The target was the mobilization protein from Rhizobiaceae.

Target sequence: MADHRKPAPPEPGPKAGQAEAAAALKQARINHAQRKLEDRRNVLLGQFFAEHVARNPKLKGYVEKHVFSFHTRQRDREFLRTWLDQLDEKTPR

Starting minibinder sequence: SSSLSMKLLYKILKSMVKRYADEGNPAAKTLLKLLEKAENGDLSPKTREELSKAFEKFFAFLEKENQ

A model of the two together, with the target as the first chain:
Amino acid sequence: MADHRKPAPPEPGPKAGQAEAAAALKQARINHAQRKLEDRRNVLLGQFFAEHVARNPKLKGYVEKHVFSFHTRQRDREFLRTWLDQLDEKTPR
Amino acid sequence: SSSLSMKLLYKILKSMVKRYADEGNPAAKTLLKLLEKAENGDLSPKTREELSKAFEKFFAFLEKENQ
Repeated sequence: MADHRKPAPPEPGPKAGQAEAAAALKQARINHAQRKLEDRRNVLLGQFFAEHVARNPKLKGYVEKHVFSFHTRQRDREFLRTWLDQLDEKTPR
Repeated sequence: SSSLSMKLLYKILKSMVKRYADEGNPAAKTLLKLLEKAENGDLSPKTREELSKAFEKFFAFLEKENQ
């Protein structure tokens, strides 16, 4: 077990170095929060699209027809096929 | 379906829409603008309704273009 002990207290640094470190930490917290917000919105948009396709058999047909025939990478095709198969299993009519 | 899978689904969808918009597809351009609006935080009921219509219009346009 590599991490079962707390580290020693940090050394006092130069005043300029402490201010620089504090500013960097604040900016990292801001960047992290922005990234989490963007990821959450992308997840919600993906869920919104998936729910739309699940409720609309005509839209599902369009997606199946055009996404698989559009020059889609093999990896993306396999993902989309799996998603569409799971959608049929979970969505009541 | 996990949060990671839904994020990936969205990124694939957006990449496809952007490719068609760059090639001049007007339905794709409209849909792309709405997707970017939603990405910036506007997921109001009005925006969701517009997104629904734009999704259907874009895929229906692709079907007609292939005829």

All structures and outcomes below were computed predictions, not laboratory measurements.

The first mutant was L8R/Y10D/K11F/E63K. In binder helix 1, Leu8 had rested on the target's Phe79, Tyr10 had covered its Asn42 and Leu45, and Lys11 had grazed its Asn42. In helix 3, Glu63 had met the target's Tyr62, with a salt bridge to Lys65 and a backbone hydrogen bond to His66. Together, the mutations were predicted to strongly disfavor binding, and the starting design was retained. No reliable binding arrangement emerged. Reversing the charge beside target Lys65 and removing the ring of binder Tyr10 were plausible causes, but neither was tested alone.

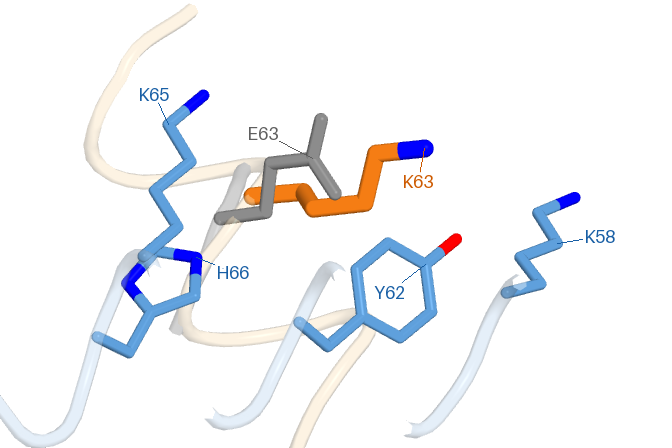
E63K overlaid on the earlier design's pose, with the old side chain gray, the new one orange, and target Lys58, Tyr62, Lys65 and His66 blue. Throughout, dashed lines are the polar contacts of just the one model drawn; the description keeps to bonds found in a majority of the models.

M16S shortened a helix 1 side chain that had lain against target Val67 and Phe70. In the prediction, this mutant performed on par with the best design so far, and it was not kept. Ser16 reached only Phe70, while binder Phe55 gained contact with target His52, perhaps offsetting the loss.

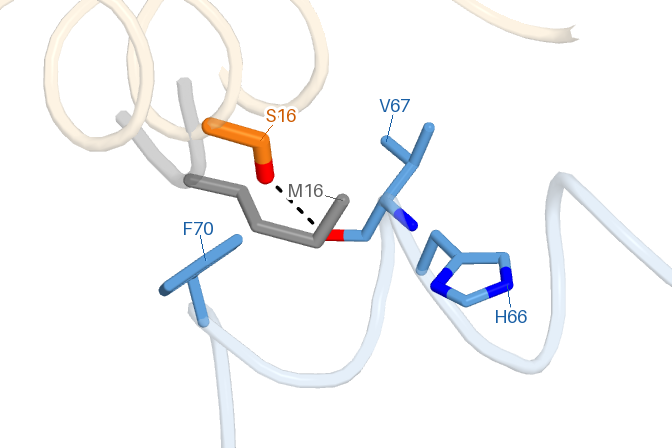
M16S with target His66, Val67 and Phe70.

E56D removed one methylene from a helix 3 glutamate that had hydrogen-bonded to target Asn56. It greatly improved predicted binding and was carried forward. Asp56 bonded to target His52 instead, and binder Ser52 gave up its own hydrogen bond to that residue. The shorter, less flexible acid probably held its carboxylate where the histidine could use it well.

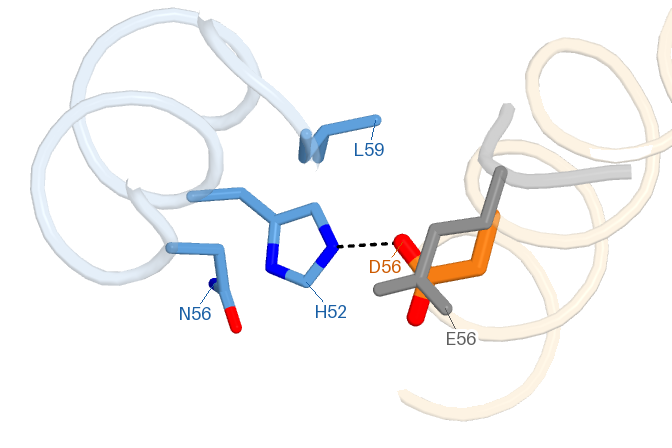
E56D with target His52, Asn56 and Leu59.

M6L replaced the helix 1 methionine lying across target Val43, Gly46 and Gln47. Its computed effect on binding was highly unfavorable, and it was discarded. Leu6 kept the same neighbors, but binder Leu9 lost target Ala50, and binder Glu63 lost its salt bridge to target Lys65 and backbone hydrogen bond to His66. A branched side chain may have fitted poorly over the glycine, disturbing the interface farther away.

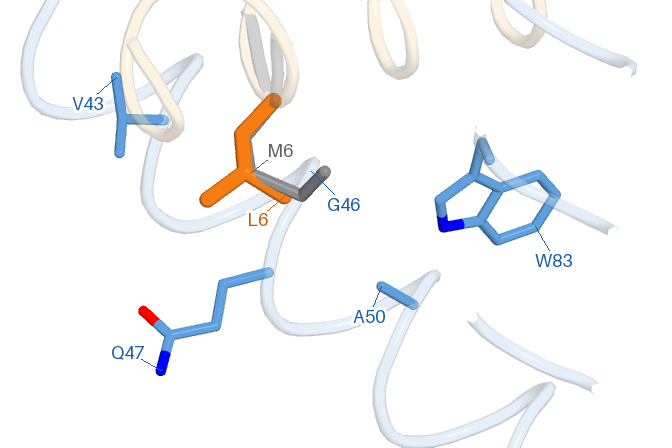
M6L with target Val43, Gly46, Gln47, Ala50 and Trp83.

M6A/K11F/R19K/A60E changed that same methionine, along with Arg19, which had leaned on target Phe70, and Lys11 and Ala60, which had skimmed target Asn42 and Tyr62, respectively. Relative to the best design so far, the set was predicted to be detrimental to binding and was dropped. Ala6 and Lys19 kept their predecessors' partners, while Phe11 and Glu60 settled against Asn42 and Tyr62. Target Phe49 exchanged binder Leu9 for Tyr10, Leu35 and Leu51. Lost bulk at position 6 may have outweighed the added contacts, although no mutation was isolated.

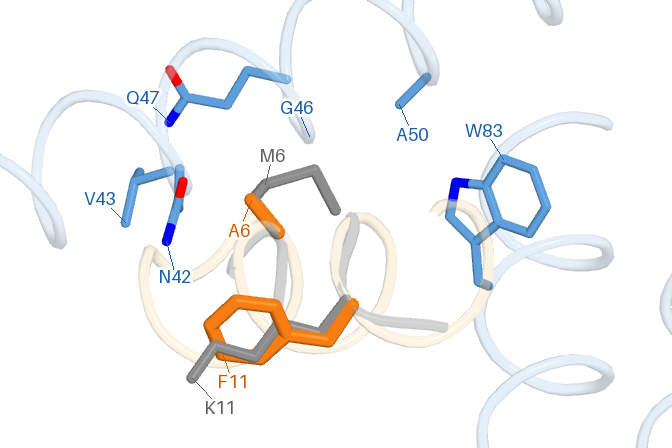
M6A/K11F with target Asn42, Val43, Gly46, Gln47, Ala50 and Trp83.

I12M altered a helix 1 residue seated against target Asp76, Phe79 and Leu80. With this mutation, the target was expected to be held more tightly, and it joined E56D in the best design so far. Met12 preserved the old contacts and added target His71, through both packing and a backbone hydrogen bond. Its longer, unbranched chain probably reached a surface that isoleucine could not.

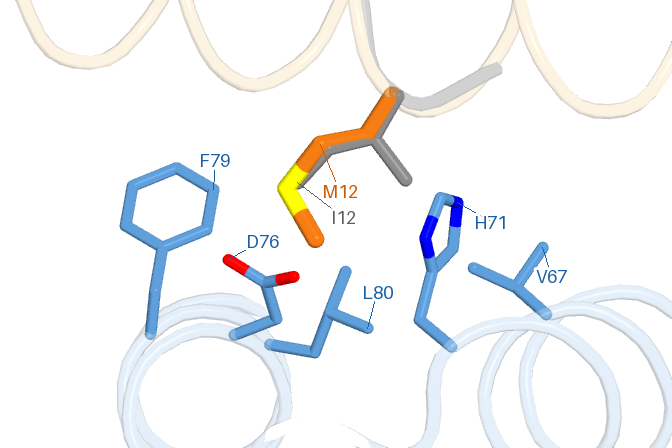
I12M with target Val67, His71, Asp76, Phe79 and Leu80.

M16A trimmed the methionine that by then touched target His66, Val67 and Phe70. It strongly disfavored binding in the model and was rejected. Ala16 still met Val67 and Phe70, but binder Glu63 and Asn66 lost hydrogen bonds to target His66, and binder Ser52 parted from target His52. These losses may have mattered more than size, since serine had been tolerated here. Why the two small residues differed was unclear.

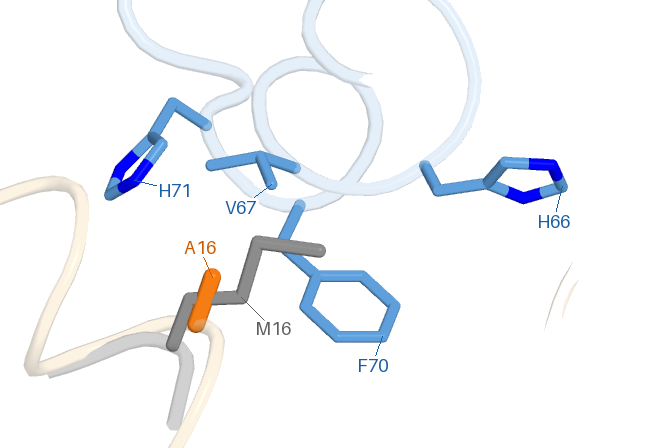
M16A with target His66, Val67, Phe70 and His71.

S15T added a methyl group to a helix 1 serine at the fringe of target Phe70 and His71. The mutant's predicted performance was about level with the best design so far, so serine stayed. Thr15 made closer contact with Phe70, apparently too peripheral a gain to matter.

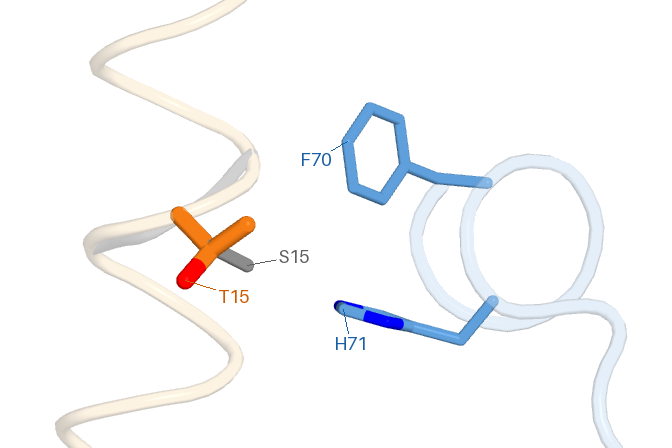
S15T with target Phe70 and His71.

S52A removed the hydroxyl from a helix 3 residue resting on target His52. It had essentially no effect on predicted binding and was set aside. Ala52 remained against the histidine and formed a backbone hydrogen bond to it. The hydroxyl seemed dispensable, perhaps because binder Asp56 already supplied a polar partner.

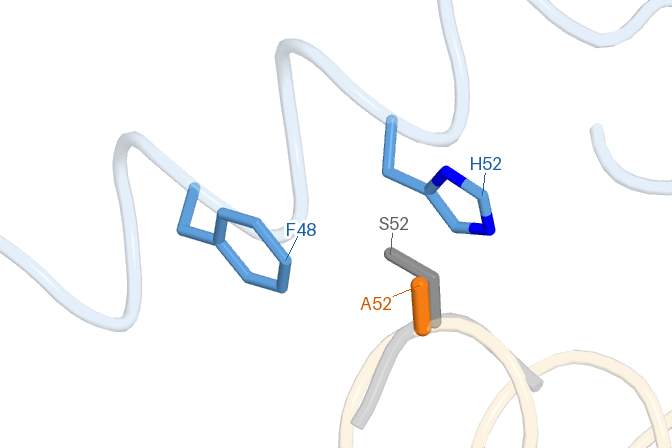
S52A with target Phe48 and His52.

L13A/E39W/F59L/E63R involved all three binder helices. Leu13 had touched target Phe49, and Glu39 had made a backbone hydrogen bond to target Arg41. Phe59 had nestled among target Leu59, Tyr62, Val63, His66 and Val67, while Glu63 had engaged target Tyr62, Lys65 and His66. The computed effect on binding was severely unfavorable, and the set was dropped. The binder could not be placed with confidence. Smaller hydrophobic side chains and a positive charge near target Lys65 could both have contributed.

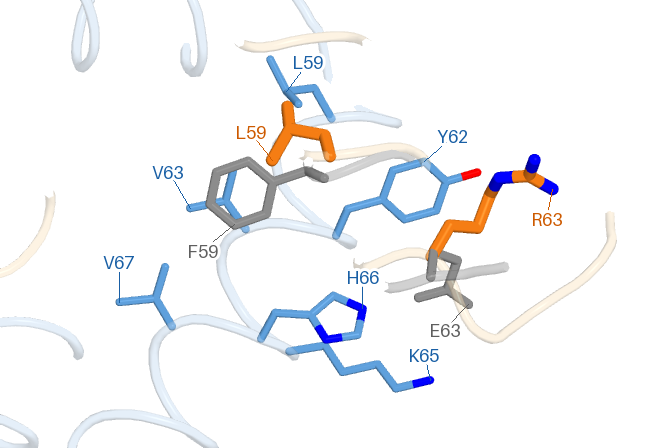
F59L/E63R overlaid on the earlier design's pose, with target Leu59, Tyr62, Val63, Lys65, His66 and Val67.

In L9M/Y10K/L35E/L43V, the original Leu9 had contacted target Phe79 and Trp83, and Tyr10 had contacted target Asn42, Leu45 and Phe49. Leu35 in helix 2 had also met Phe49, while Leu43 in the loop had covered target Leu44 and Leu45. The combination was predicted to be far more detrimental than helpful, falling well below the best design so far, and was discarded. No dependable complex was obtained, possibly because Lys10 and Glu35 brought charges to a largely nonpolar surface.

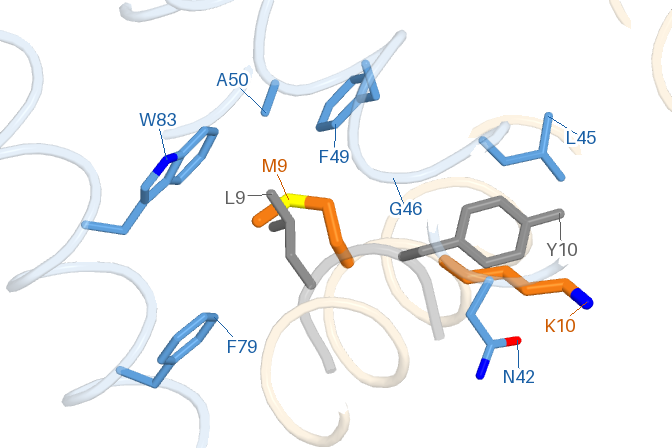
L9M/Y10K with target Asn42, Leu45, Phe49, Phe79 and Trp83.

Y10F/K11R/M16R/L51E changed Tyr10 again, together with Lys11 near target Asn42, Met16 on target His66, Val67 and Phe70, and helix 3 Leu51 on target Phe48 and Phe49. The target was expected to be held much more weakly, and the set was not adopted. Phe10 lost Phe49, Arg11 reached target His71, and Arg16 and Glu51 made only glancing contacts. The binder shifted: its Ser5, Leu8 and Leu9 stopped packing against target Phe79, although Leu4 moved in and Ser5 bonded to that residue's backbone. Charges at formerly hydrophobic positions may have driven the rearrangement.

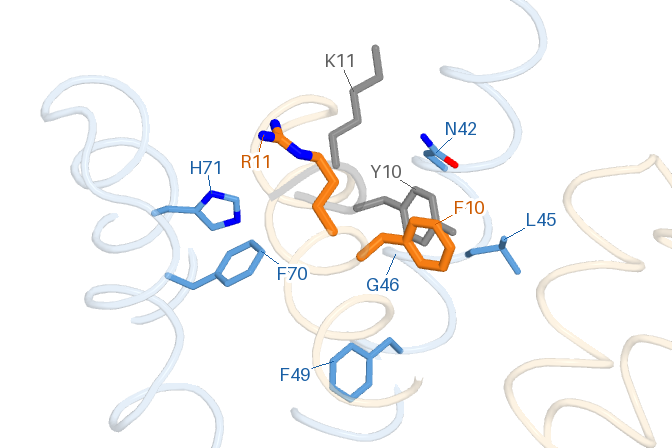
Y10F/K11R with target Asn42, Leu45, Phe49, Phe70 and His71.

L9V shortened the helix 1 leucine facing target Phe79 and Trp83. The mutation was predicted to disfavor binding sharply, so leucine stayed. Val9 touched both aromatic residues, leaving the result unexplained by contacts alone. Valine may have filled the space less fully, and its beta branching generally suits helices less well.

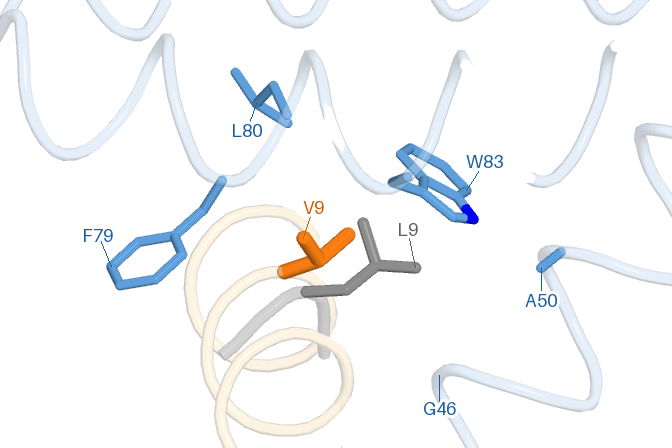
L9V with target Gly46, Ala50, Phe79, Leu80 and Trp83.

M16V/E39Y/D56H/E63Y replaced the methionine beside target His66, Val67 and Phe70, as well as three acids. Glu39 had bonded to target Arg41, Asp56 to target His52, and Glu63 to target Lys65 and His66. In the prediction, the mutant performed far worse than the best design so far and was rejected. Its position on the target was uncertain. Losing the carboxylates at binder positions 56 and 63 was one possible cause.

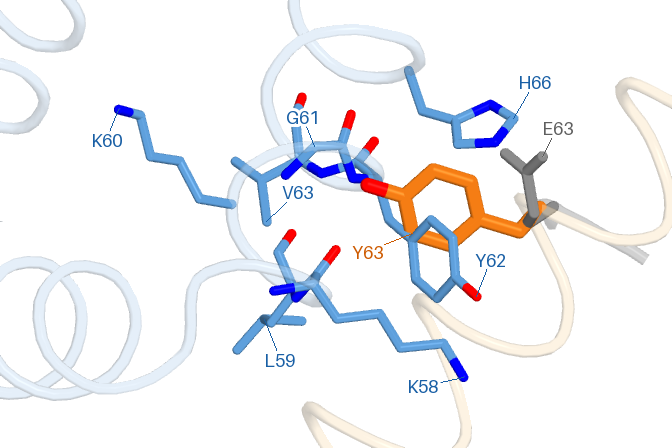
E63Y overlaid on the earlier design's pose, with target residues including Lys58, Leu59, Tyr62 and His66.

S52T enlarged the binder serine lying against target His52. It left modelled binding about unchanged and was not retained. Thr52 kept that contact, while binder Leu13 lost touch with target Phe49. Taken with S52A, this suggested that the position accepted several small side chains.

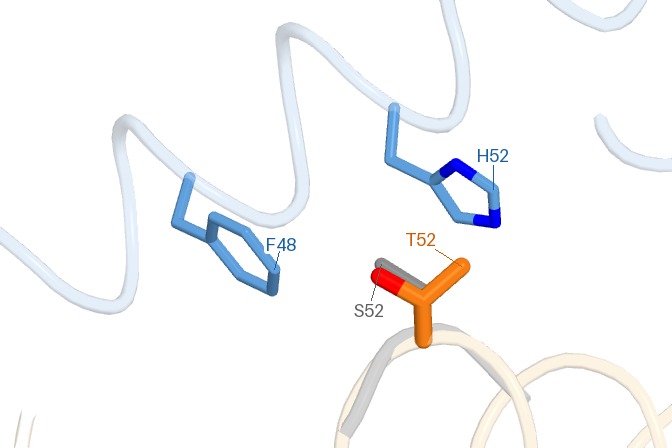
S52T with target Phe48 and His52.

L8V shortened another helix 1 leucine bordering target Phe79. Its computed effect on binding was roughly null, and the best design so far stood. Val8 still reached Phe79, although binder Asn66 lost its hydrogen bond to target His66. Position 8 appeared less demanding about shape than position 9, where the same substitution had been costly.

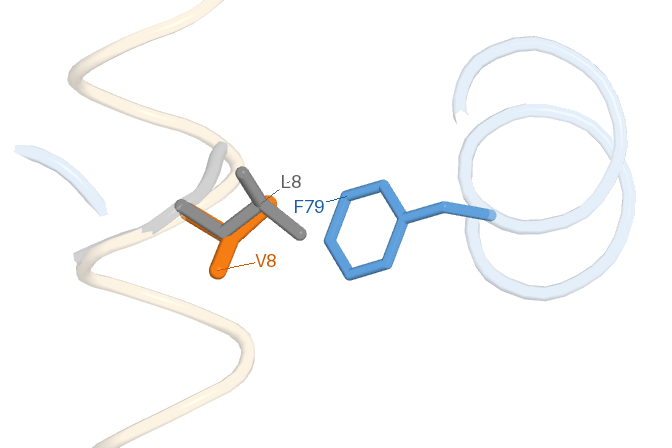
L8V with target Phe79.

L8R/A38G/R48Y/S52A changed Leu8 on target Phe79, helix 2 Ala38 on target Leu45, and helix 3 Arg48 and Ser52 on target Phe48 and His52, respectively. The set was predicted to be beneficial for binding and became the best design so far. Arg8 stayed against Phe79 and added a salt bridge to target Asp76. Tyr48 and Ala52 both met Phe48, and Ala52 also touched His52 and made a backbone hydrogen bond to it. Gly38 scarcely reached the target, while binder Leu43 gained target Arg41. The salt bridge and aromatic pairing were plausible contributors, but only S52A had been tested alone, with a neutral result.

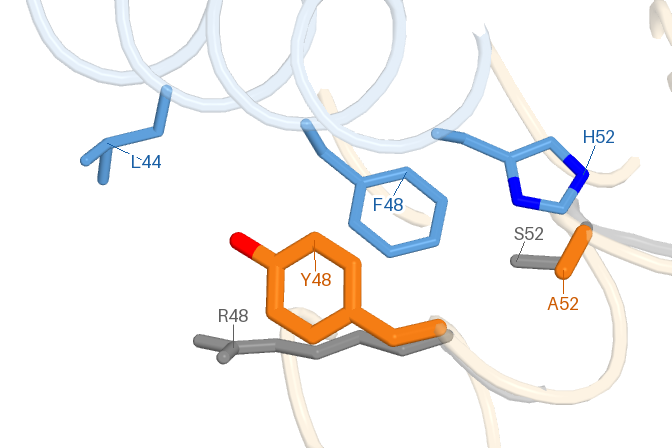
R48Y/S52A with target Leu44, Phe48 and His52.

In M12G/N40D/Y48P/L62F, the original Met12 had spanned target His71, Asp76, Phe79 and Leu80, and helix 2 Asn40 had brushed target Arg41. In helix 3, Tyr48 had lain on target Phe48 and Leu62 on target His66. Had the set been adopted, the predicted hold on the target would have been far weaker. No trustworthy bound structure emerged. Glycine removed a well-packed side chain and proline may have distorted helix 3, but their effects could not be separated.

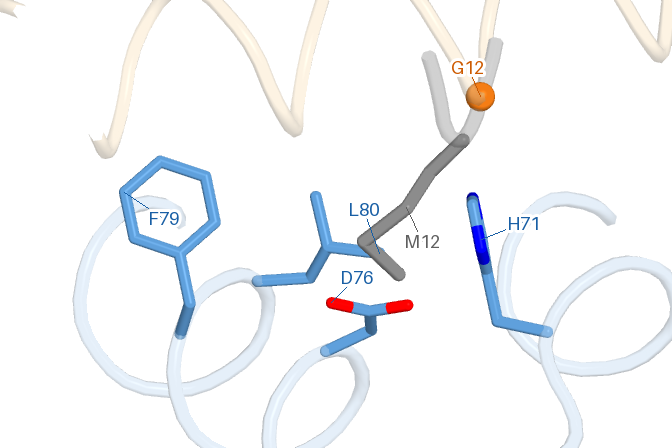
M12G with target His71, Asp76, Phe79 and Leu80.

The best design overall carried L8R/I12M/A38G/R48Y/S52A/E56D. It was predicted to bind far better than the starting design, and its interface was modelled with confidence.

Final sequence: SSSLSMKRLYKMLKSMVKRYADEGNPAAKTLLKLLEKGENGDLSPKTYEELAKAFDKFFAFLEKENQ

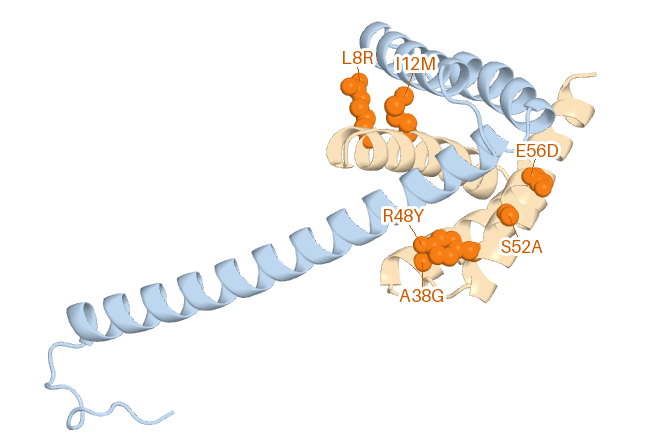
The final complex, with the target pale blue, the binder pale orange, and side chains that differed from the start as orange spheres.

The predictions favored a binder whose helices 1 and 3 covered the target's hydrophobic surface with closely fitted side chains. In helix 1, this meant unbranched Met6 over target Gly46, Leu9 against target Phe79 and Trp83, and Met12 reaching target His71. Binder Tyr10, Leu13, Leu51, Phe55 and Phe59 covered the surface running from target Leu45 through Phe48 and Phe49 to Val67, although none was tested alone. Among polar contacts, the clearest preference was for a short acid, Asp56, facing target His52. Arg8 beside target Asp76, Tyr48 on target Phe48 and Glu63 beside target Lys65 had support only from combined mutations.

Binder positions 8, 15 and 52 tolerated conservative changes, and position 16 accepted methionine or serine. The predictions argued against leucine at position 6, valine at 9 and alanine at 16. They also disfavored combinations that put charges on the target's Leu45, Phe48 and Phe49 patch, placed a positive residue opposite its Lys65, or stripped out large interface side chains while introducing proline into a helix.